# Shaping an Antibody Interface on a MaoC-like Protein

The target is a bacterial MaoC-like domain-containing protein. Its site consists of several β-strands, the adjoining loops and a short stretch of helix, and the binder is an antibody Fv.

Target sequence: MKVRDMSQDSPVQMSFDVPRDARYFEDYVPGSCFQFGGVEVHQNEIIEFAAQFDPQPIHLDRDAAESGPFRGIIASGWHTIGLMMRLFVEHYLTSAASMASPGVDEVRWSVPVRPGDQLQVRITITEARPSRTKADRGLVHSFVEAVNQRDEVVASFKAMNIIGKRPSASRQ

Starting design: VH: EVQLVESGGGLIQPGGSLRLSCAASGLTIGRYLMSWVRQAPGKGLEWVSVIITPTLIHYADSVKGRFTISRDNSKNTLYLQMNSLRAEDTAVYYCARRYKNIFSWGQGTLVTVSS VL: DIQMTQSPSSLSASVGDRVTITCQASQDIYYYLNWYQQKPGKAPKLLIYDADKLHTGVPSRFSGSGSGTDFTFTISSLQPEDIATYYCQQTAKITITFGQGTRLEIK

Folding the sequences together gives this model.
């Protein structure tokens, strides 16, 4: 019996029928849409990330950021992608059958991310295609959106993941 | 039980505009991929548009720039705004809900574009 | 876009006959293929999903098979109420596509 939609007051995202450690290519069904949460964005983490990976004053220096176009510290766009990837791994990506990613496409940053923001990730499976050259795997395409506490999409990208197919019954 | 009821079809002249509605019950449309599919008289099924989120929307090439899909989650209703209508847009328009690989269909509403 | 090609475009058969309709995809769609029955003036009715799974309430004389690019729909013993047009549909992408349809008539 499939899990039933239980509420008309809030979005009920689809859920996987199996946990991450039992998911295979066939569990990534085109047309499925999920929303996972959440993470709070902390100022100290913004500064720490930017010091290592994106040391622009708007991410590090309170005075420079206050004078700048965003009027306060904002997270590096790459920090936001990292938070999205964390939620992606923790909730969506198979731990049993993930093989590789050939890349992401069309990364967009559309709303600044600020200290105190609460981020969730919304993921739509847009295509699932068997590998043309390897019979034991397929390629899953996903549209990944970060959504803040005001229901604004703050960032998005198109993800591609190579995922192993469910082992078939083997006579050998 | 899922029910989808299309409305707003009718006779319109070329170049005119029409807005189709699809009222849903037994499901919350904001949780699903919602589509419009049309069928010209005596012809096959043709996908028109899909909406997943306000920012993830696709259209068939034949309707891009003229048609707009949208939904109002508070009314649990899907819309298709059709502008610059042409004779070849004459069809029965179906609303469909995708849940994984299974589609649920409405009864359709007829749009006739004729002088 | 994934092109779906059905064969034949139409066919006639007698009650009790075995009927076979094929559908070919322009790329590998795994088993992400549905079959529909449509009677005049009615919405499409889902018969088979995921290539070979019978939808709830569909008679067992209907079946599907295949994977990859080549798919087959079968009516094992044609009944008078099976007069309809039949369509395949790929569901491998959210931008779905349909075969052109197969009109089934009874002699």
């Amino acid at each position: 019996m499939k899990v039933r939609d239980m509420s008309q007051d809030s979005p009920v995202q689809m859920s996987f029928d199996v946990p991450r450690d039992a998911r295979y290519f066939e569990d990534y069904v085109p047309g499925s849409c999920f929303q996972f949460g959440g993470v709070e964005v902390h100022q100290n983490e913004i500064i720490e990330f930017a010091a290592q990976f994106d040391p622009q004053p708007i991410h590090l220096d309170r005075d420079a950021a206050e004078s700048g176009p965003f009027r306060g510290i904002i997270a590096s766009g790459w920090h936001t992608i990292g938070l999205m990837m964390r939620l992606f791994v923790e909730h969506y990506l198979t731990s049993a059958a993930s093989m590789a990613s050939p890349g992401v496409d069309e990364v967009r940053w559309s709303v600044p991310v600020r200290p105190g923001d609460q981020l969730q990730v919304r993921i739509t499976i847009t295509e699932a295609r068997p590998s043309r050259t390897k019979a034991d795997r397929g390629l899953v395409h996903s549209f990944v959106e970060a959504v803040n506490q005001r229901d604004e999409v703050v960032a998005s990208f198109k993800a591609m993941n190579i995922i192993g197919k469910r082992p078939s019954a083997s006579r050998q | 039980e899922v029910q989808l009821v299309e409305s707003g079809g009718g006779l319109i002249q070329p170049g005119g505009s029409l807005r189709l509605s699809c009222a849903a019950s037994g499901l919350t449309i904001g949780r699903y991929l919602m589509s419009w599919v049309r069928q010209a008289p005596g012809k096959g099924l043709e996908w028109v548009s899909v909406i997943i989120t306000p920012t993830l929307i696709h259209y068939a090439d034949s309707v891009k720039g003229r048609f707009t899909i949208s939904r109002d989650n508070s009314k649990n209703t899907l819309y298709l705004q059709m502008n610059s209508l042409r004779a070849e847009d004459t069809a029965v328009y179906y609303c469909a809900r995708r849940y994984k690989n299974i589609f649920s269909w409405g009864q359709g509403t007829l749009v006739t574009v004729s002088s | 876009d994934i092109q779906m090609t059905q064969s034949p475009s139409s066919l006639s058969a007698s009650v009790g006959d075995r009927v076979t309709i094929t559908c070919q995809a322009s790329q590998d769609i795994y088993y992400y293929l549905n079959w529909y029955q449509q009677k005049p003036g009615k919405a499409p009715k889902l018969l088979i999903y995921d290539a070979d799974k019978l939808h709830t309430g569909v008679p067992s004389r209907f079946s599907g098979s295949g994977s990859g690019t080549d798919f087959t729909f079968t009516i094992s013993s044609l009944q008078p109420e099976d007069i309809a047009t039949y369509y395949c549909q790929q569901t491998a992408k959210i931008t779905i596509t349909f075969g052109q349809g197969t009109r089934l008539e009874i002699k």

Residues are numbered sequentially along each chain, not by an antibody convention. All structures and effects on binding are computational predictions rather than measurements. Each candidate is made from, and compared with, the best design so far, called the reference.

## The heavy-chain loops and the target's N-terminal region

If heavy-chain Y32H/T55R and light-chain K93Y are made, binding is predicted to be severely compromised. Heavy-chain Arg55 rests against target Val153 but lacks threonine's hydrogen bond to target Glu145. Heavy-chain position 32 stays peripheral, and light-chain Tyr93 lies against target Glu127 as lysine does. A backbone hydrogen bond between light-chain Ala92 and target Ala128 also disappears. The lost bonds may explain the decline, although no single replacement can be blamed.

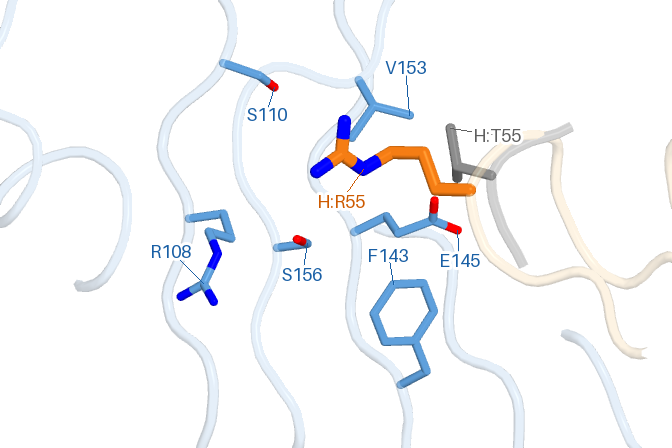
Heavy-chain T55R, with the old side chain in gray, the new one in orange, and target residues including Phe143, Glu145 and Val153 in blue. Throughout, dashed lines are the polar contacts of just the one model drawn; the text goes by what most predictions agree on, which may be fewer bonds.

Assuming the binder acquires heavy-chain R31S, the complex is expected to be about as stable as before. This CDR-H1 position gives up its hydrogen bond to the backbone of target Ser10 but still meets target Pro11, so the long arginine seems dispensable. The starting design remains the reference.

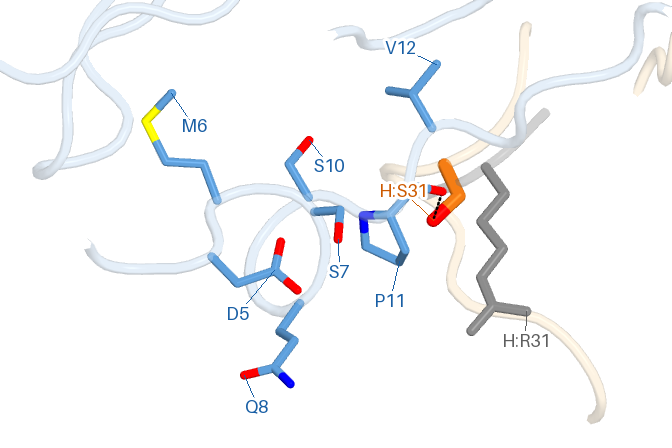
Heavy-chain R31S beside target Ser10, Pro11 and Val12.

Predicted binding strength for the heavy-chain R31S/Y99K candidate is higher than for the reference. Heavy-chain Ser31 only grazes target residues 10 to 12, and Lys99 in CDR-H3 loses most of tyrosine's contact with target Met14. Meanwhile, light-chain Gln27 gains a hydrogen bond to target Glu127 and contact with target Arg129. Since R31S alone is neutral, Y99K appears to matter, by itself or with serine, although its local contacts do not explain why. Both replacements are carried forward.

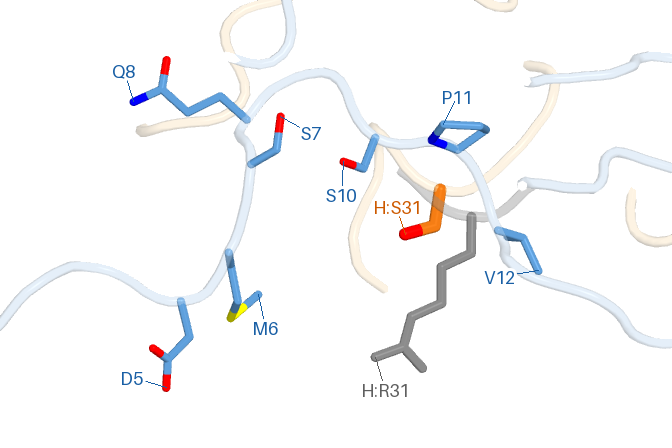
Heavy-chain R31S alongside the target segment from Asp5 to Val12.

## The strand surface and its margins

With heavy-chain T53S, binding is predicted to improve. Serine keeps this CDR-H2 position's hydrogen bond to target Glu145 while shedding threonine's packing against that residue and target Arg122. Perhaps the hydroxyl fits more easily without a neighboring methyl group. Nearby like charges give a mixed picture: heavy-chain Arg71 approaches target Arg122, while light-chain Lys53 separates from target Arg171. This candidate becomes the reference.

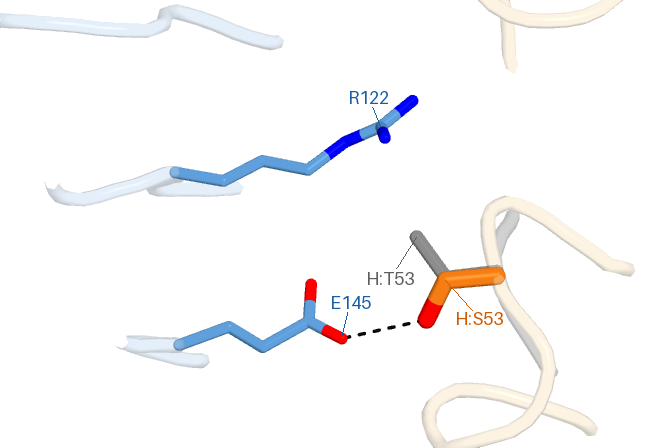
Heavy-chain T53S with target Arg122 and Glu145.

Assuming heavy-chain T55G and light-chain A92K are introduced, the modelled complex is about as stable as before. Glycine gives up the hydrogen bond to target Glu145 and most of the packing against target Phe143 and Val153. In CDR-L3, lysine forms a salt bridge with target Glu127 and contacts target Arg129, but the backbone bond to target Ala128 is lost. Gains and losses may cancel, and the reference stands.

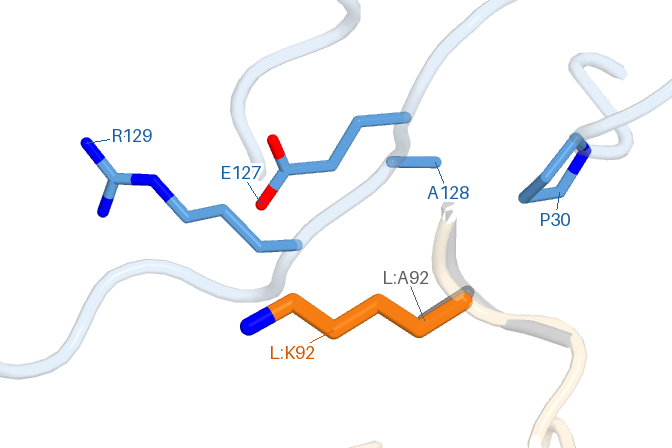
Light-chain A92K near target Glu127, Ala128 and Arg129.

For heavy-chain S31P/H58L/N101T, computed binding strength exceeds that of the reference. Heavy-chain Pro31 settles against target Pro11, where serine makes only glancing contacts nearby, and neighboring Tyr32 now meets target Met14. Heavy-chain position 58 has no persistent target contact before or after, and position 101 remains marginal near target Pro30. Proline's ring restricts the backbone and may steady CDR-H1, but its contribution is not isolated. All three replacements are retained.

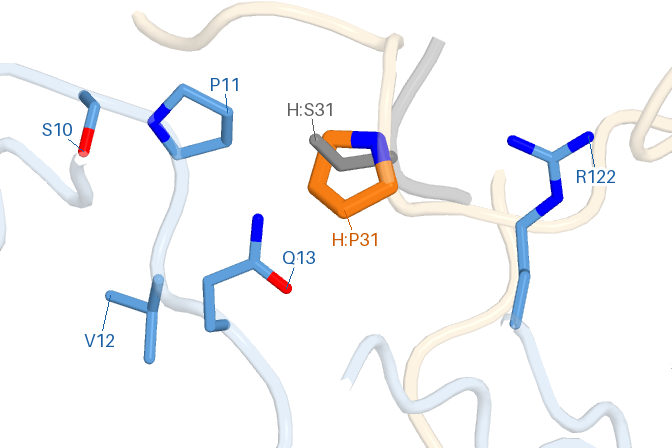
Heavy-chain S31P beside target Pro11, Val12 and Gln13.

If heavy-chain T55S is made, predicted binding is essentially untouched. Serine still lies against target Phe143, but loses contact with target Val153 and the hydrogen bond to target Glu145. That bond thus seems dispensable here, perhaps because heavy-chain Ser53 also engages the carboxylate. The reference keeps threonine.

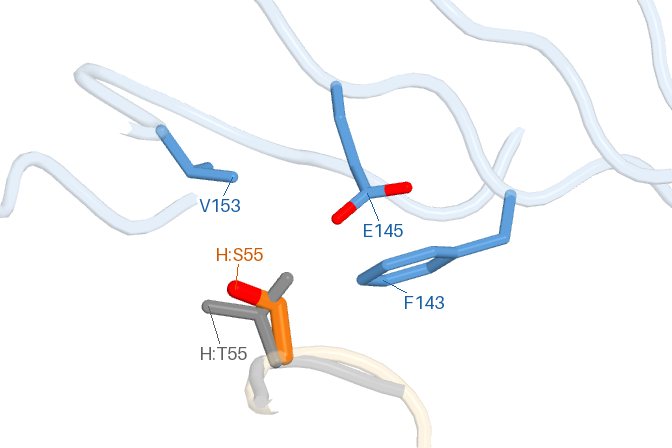
Heavy-chain T55S with target Phe143, Glu145 and Val153.

## The central loop, helix and adjacent strand

Assuming the binder acquires heavy-chain L33R/R98Y/K100L, the complex is expected to be far less stable. Heavy-chain Leu33 covers target Gly31, Cys33 and Thr124, an uncharged patch that arginine scarcely reaches. In CDR-H3, Tyr98 loses arginine's hydrogen bond to the backbone of target Pro30, while Leu100 keeps contact with target Val29 and adds Met14. The antibody shifts, and heavy-chain Ser53 loses its bond to target Glu145. Disruption of the central contacts is a plausible cause, and the candidate is set aside.

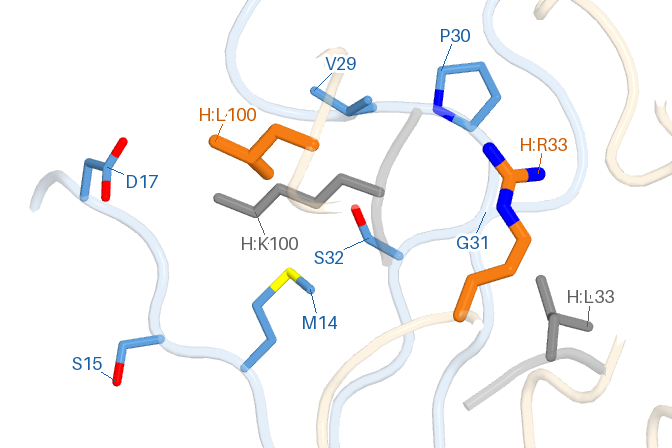
Heavy-chain K100L and L33R near target Met14, Val29, Pro30 and Gly31.

Predicted binding strength with heavy-chain L33F/T55R and light-chain Y30R is far below that of the reference. Light-chain Arg30 still touches target Phe25, Glu26 and Pro130, but lacks tyrosine's hydrogen bond to Glu26 and its contact with target Lys165. Heavy-chain Phe33 loses target Cys33, and heavy-chain Arg55 bonds to target Ser110 instead of Glu145 as the pose moves. Both candidates containing T55R fare poorly, suggesting that a long cationic side chain is unsuitable there, though it is never tested alone.

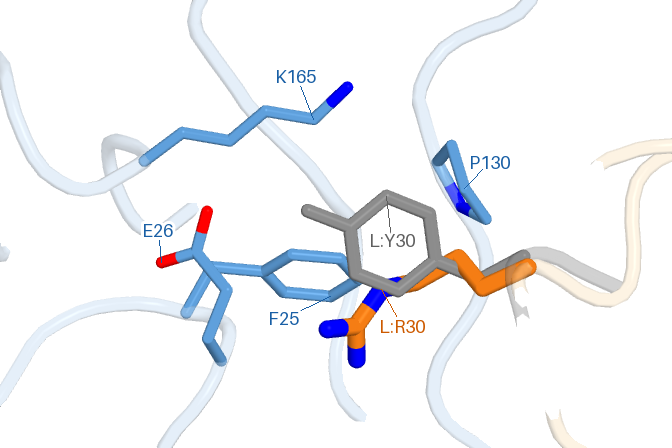
Light-chain Y30R among target Phe25, Glu26, Pro130 and Lys165.

If heavy-chain T101N and light-chain I94A are made, binding is expected to suffer greatly. Light-chain Ala94 preserves the backbone hydrogen bond with target Thr126 but loses isoleucine's packing against it, and the antibody changes position. Heavy-chain Asn101, a return to the starting residue, only brushes target Pro30. The missing hydrophobic bulk is a reasonable explanation, although the reversion may contribute. Neither replacement is kept.

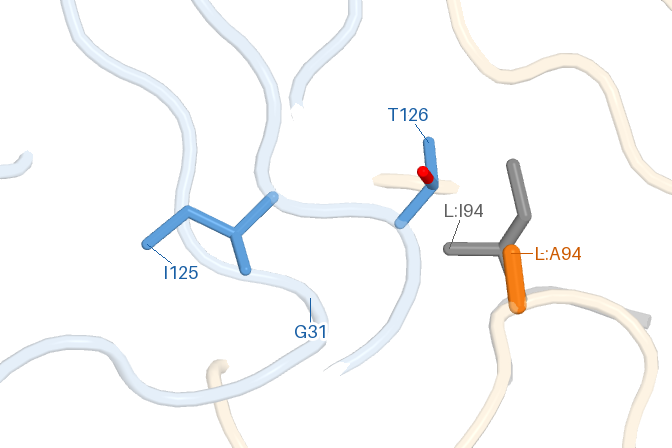
Light-chain I94A with target Gly31, Ile125 and Thr126.

## The flanks at CDR-H1 and CDR-L1

Given heavy-chain P31A, the complex is predicted to be about as stable as before. Alanine keeps the contact with target Pro11 and adds Val12, while heavy-chain Tyr32 loses target Met14. Proline's ring therefore appears unnecessary, though it stays in the reference.

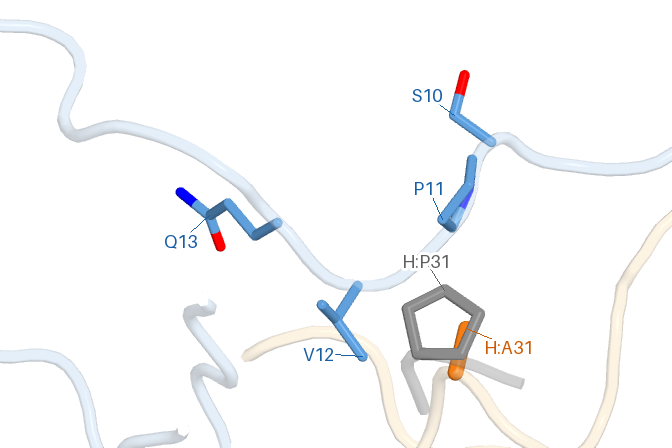
Heavy-chain P31A beside target Pro11 and Val12.

For heavy-chain P31R with light-chain Y30D/I94K, computed binding strength is far lower than for the reference. No reliable binding arrangement emerges, so the new contacts cannot be described. Chemically, aspartate would put a negative charge near target Glu26 in place of an aromatic ring, and lysine would replace the hydrophobic side chain against target Thr126. These are only possible causes, and the reference is unchanged.

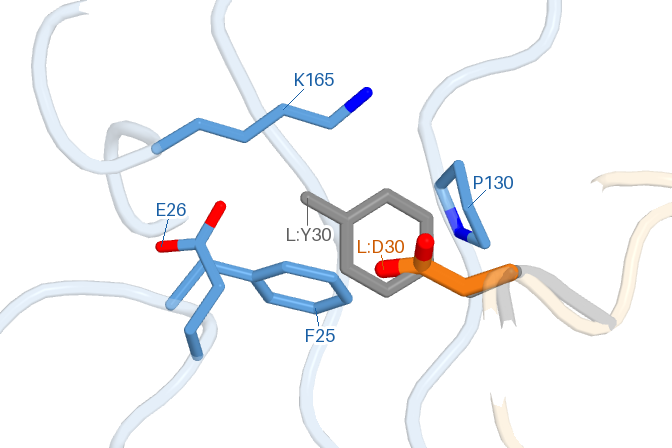
Light-chain Y30D, laid onto the earlier design's pose, with target Phe25, Glu26, Pro130 and Lys165.

If heavy-chain S53V/R98H and light-chain D28E are made, predicted binding falls sharply. Heavy-chain Val53 touches target Arg122 but has no hydroxyl for target Glu145. Heavy-chain His98 loses arginine's backbone bond to target Pro30 and its contact with Gly31. Light-chain Glu28 meets target Pro130 just as aspartate does, making the heavy-chain replacements the likelier causes. The candidate is dropped.

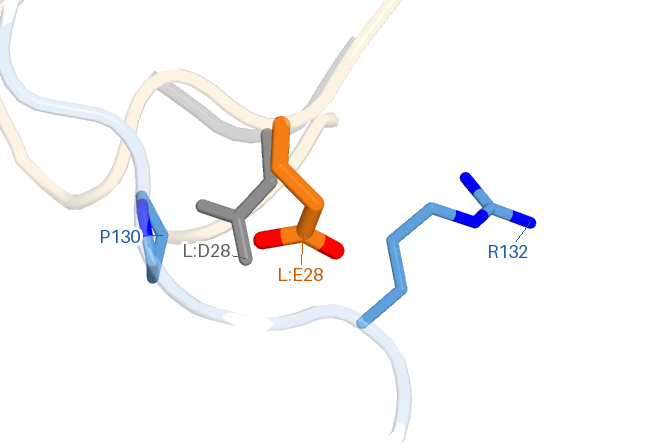
Light-chain D28E near target Pro130 and Arg132.

Assuming the binder acquires light-chain Y32F, the modelled complex remains about equally stable. Phenylalanine keeps the ring against target Pro30 and also reaches target Ala128, suggesting that tyrosine's hydroxyl adds little. The reference is retained.

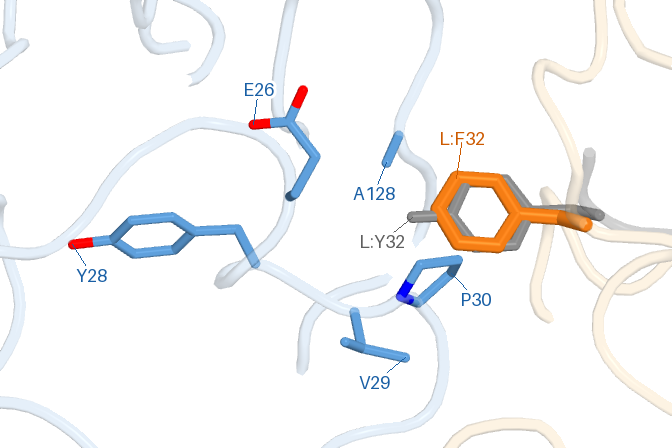
Light-chain Y32F with target Pro30 and Ala128.

## The whole interface

The best design carries heavy-chain R31P/T53S/H58L/Y99K/N101T with an unchanged light chain. It is predicted to bind far better than the starting design, and its interface is modelled with confidence.

Final design: VH: EVQLVESGGGLIQPGGSLRLSCAASGLTIGPYLMSWVRQAPGKGLEWVSVIISPTLILYADSVKGRFTISRDNSKNTLYLQMNSLRAEDTAVYYCARRKKTIFSWGQGTLVTVSS VL: DIQMTQSPSSLSASVGDRVTITCQASQDIYYYLNWYQQKPGKAPKLLIYDADKLHTGVPSRFSGSGSGTDFTFTISSLQPEDIATYYCQQTAKITITFGQGTRLEIK

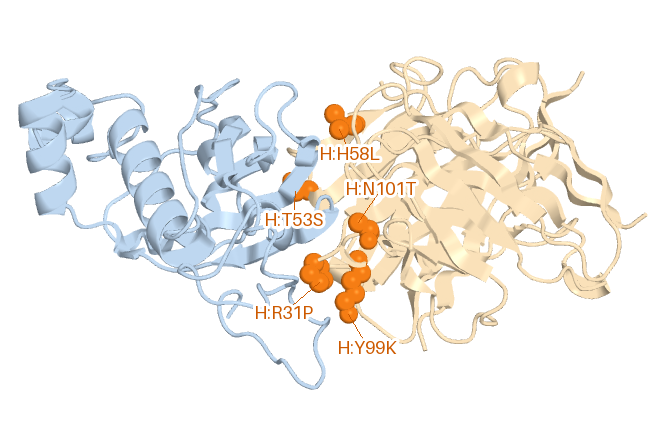
The final complex, with the target in pale blue, the binder in pale orange and side chains that differ from the start as orange spheres.

The predictions favor a heavy chain with Leu33 over target Gly31, Cys33 and Thr124, Arg98 reaching the backbone of target Pro30, and a small hydroxyl side chain at position 53 for target Glu145. In the light chain, they favor aromatic Tyr30 against target Phe25 and Glu26, and hydrophobic Ile94 against target Thr126. Of these preferences, only Ser53 is isolated; the rest are inferred from combined replacements.

At the margins, heavy-chain position 31 accepts proline or alanine, heavy-chain 55 accepts threonine or serine, and light-chain 32 accepts tyrosine or phenylalanine. Lysine is favored over tyrosine at heavy-chain 99, at least alongside Ser31. The predictions discourage combinations that put arginine at heavy-chain 33 or 55, remove heavy-chain Arg98, introduce charge at light-chain 30 or 94, or trim light-chain Ile94.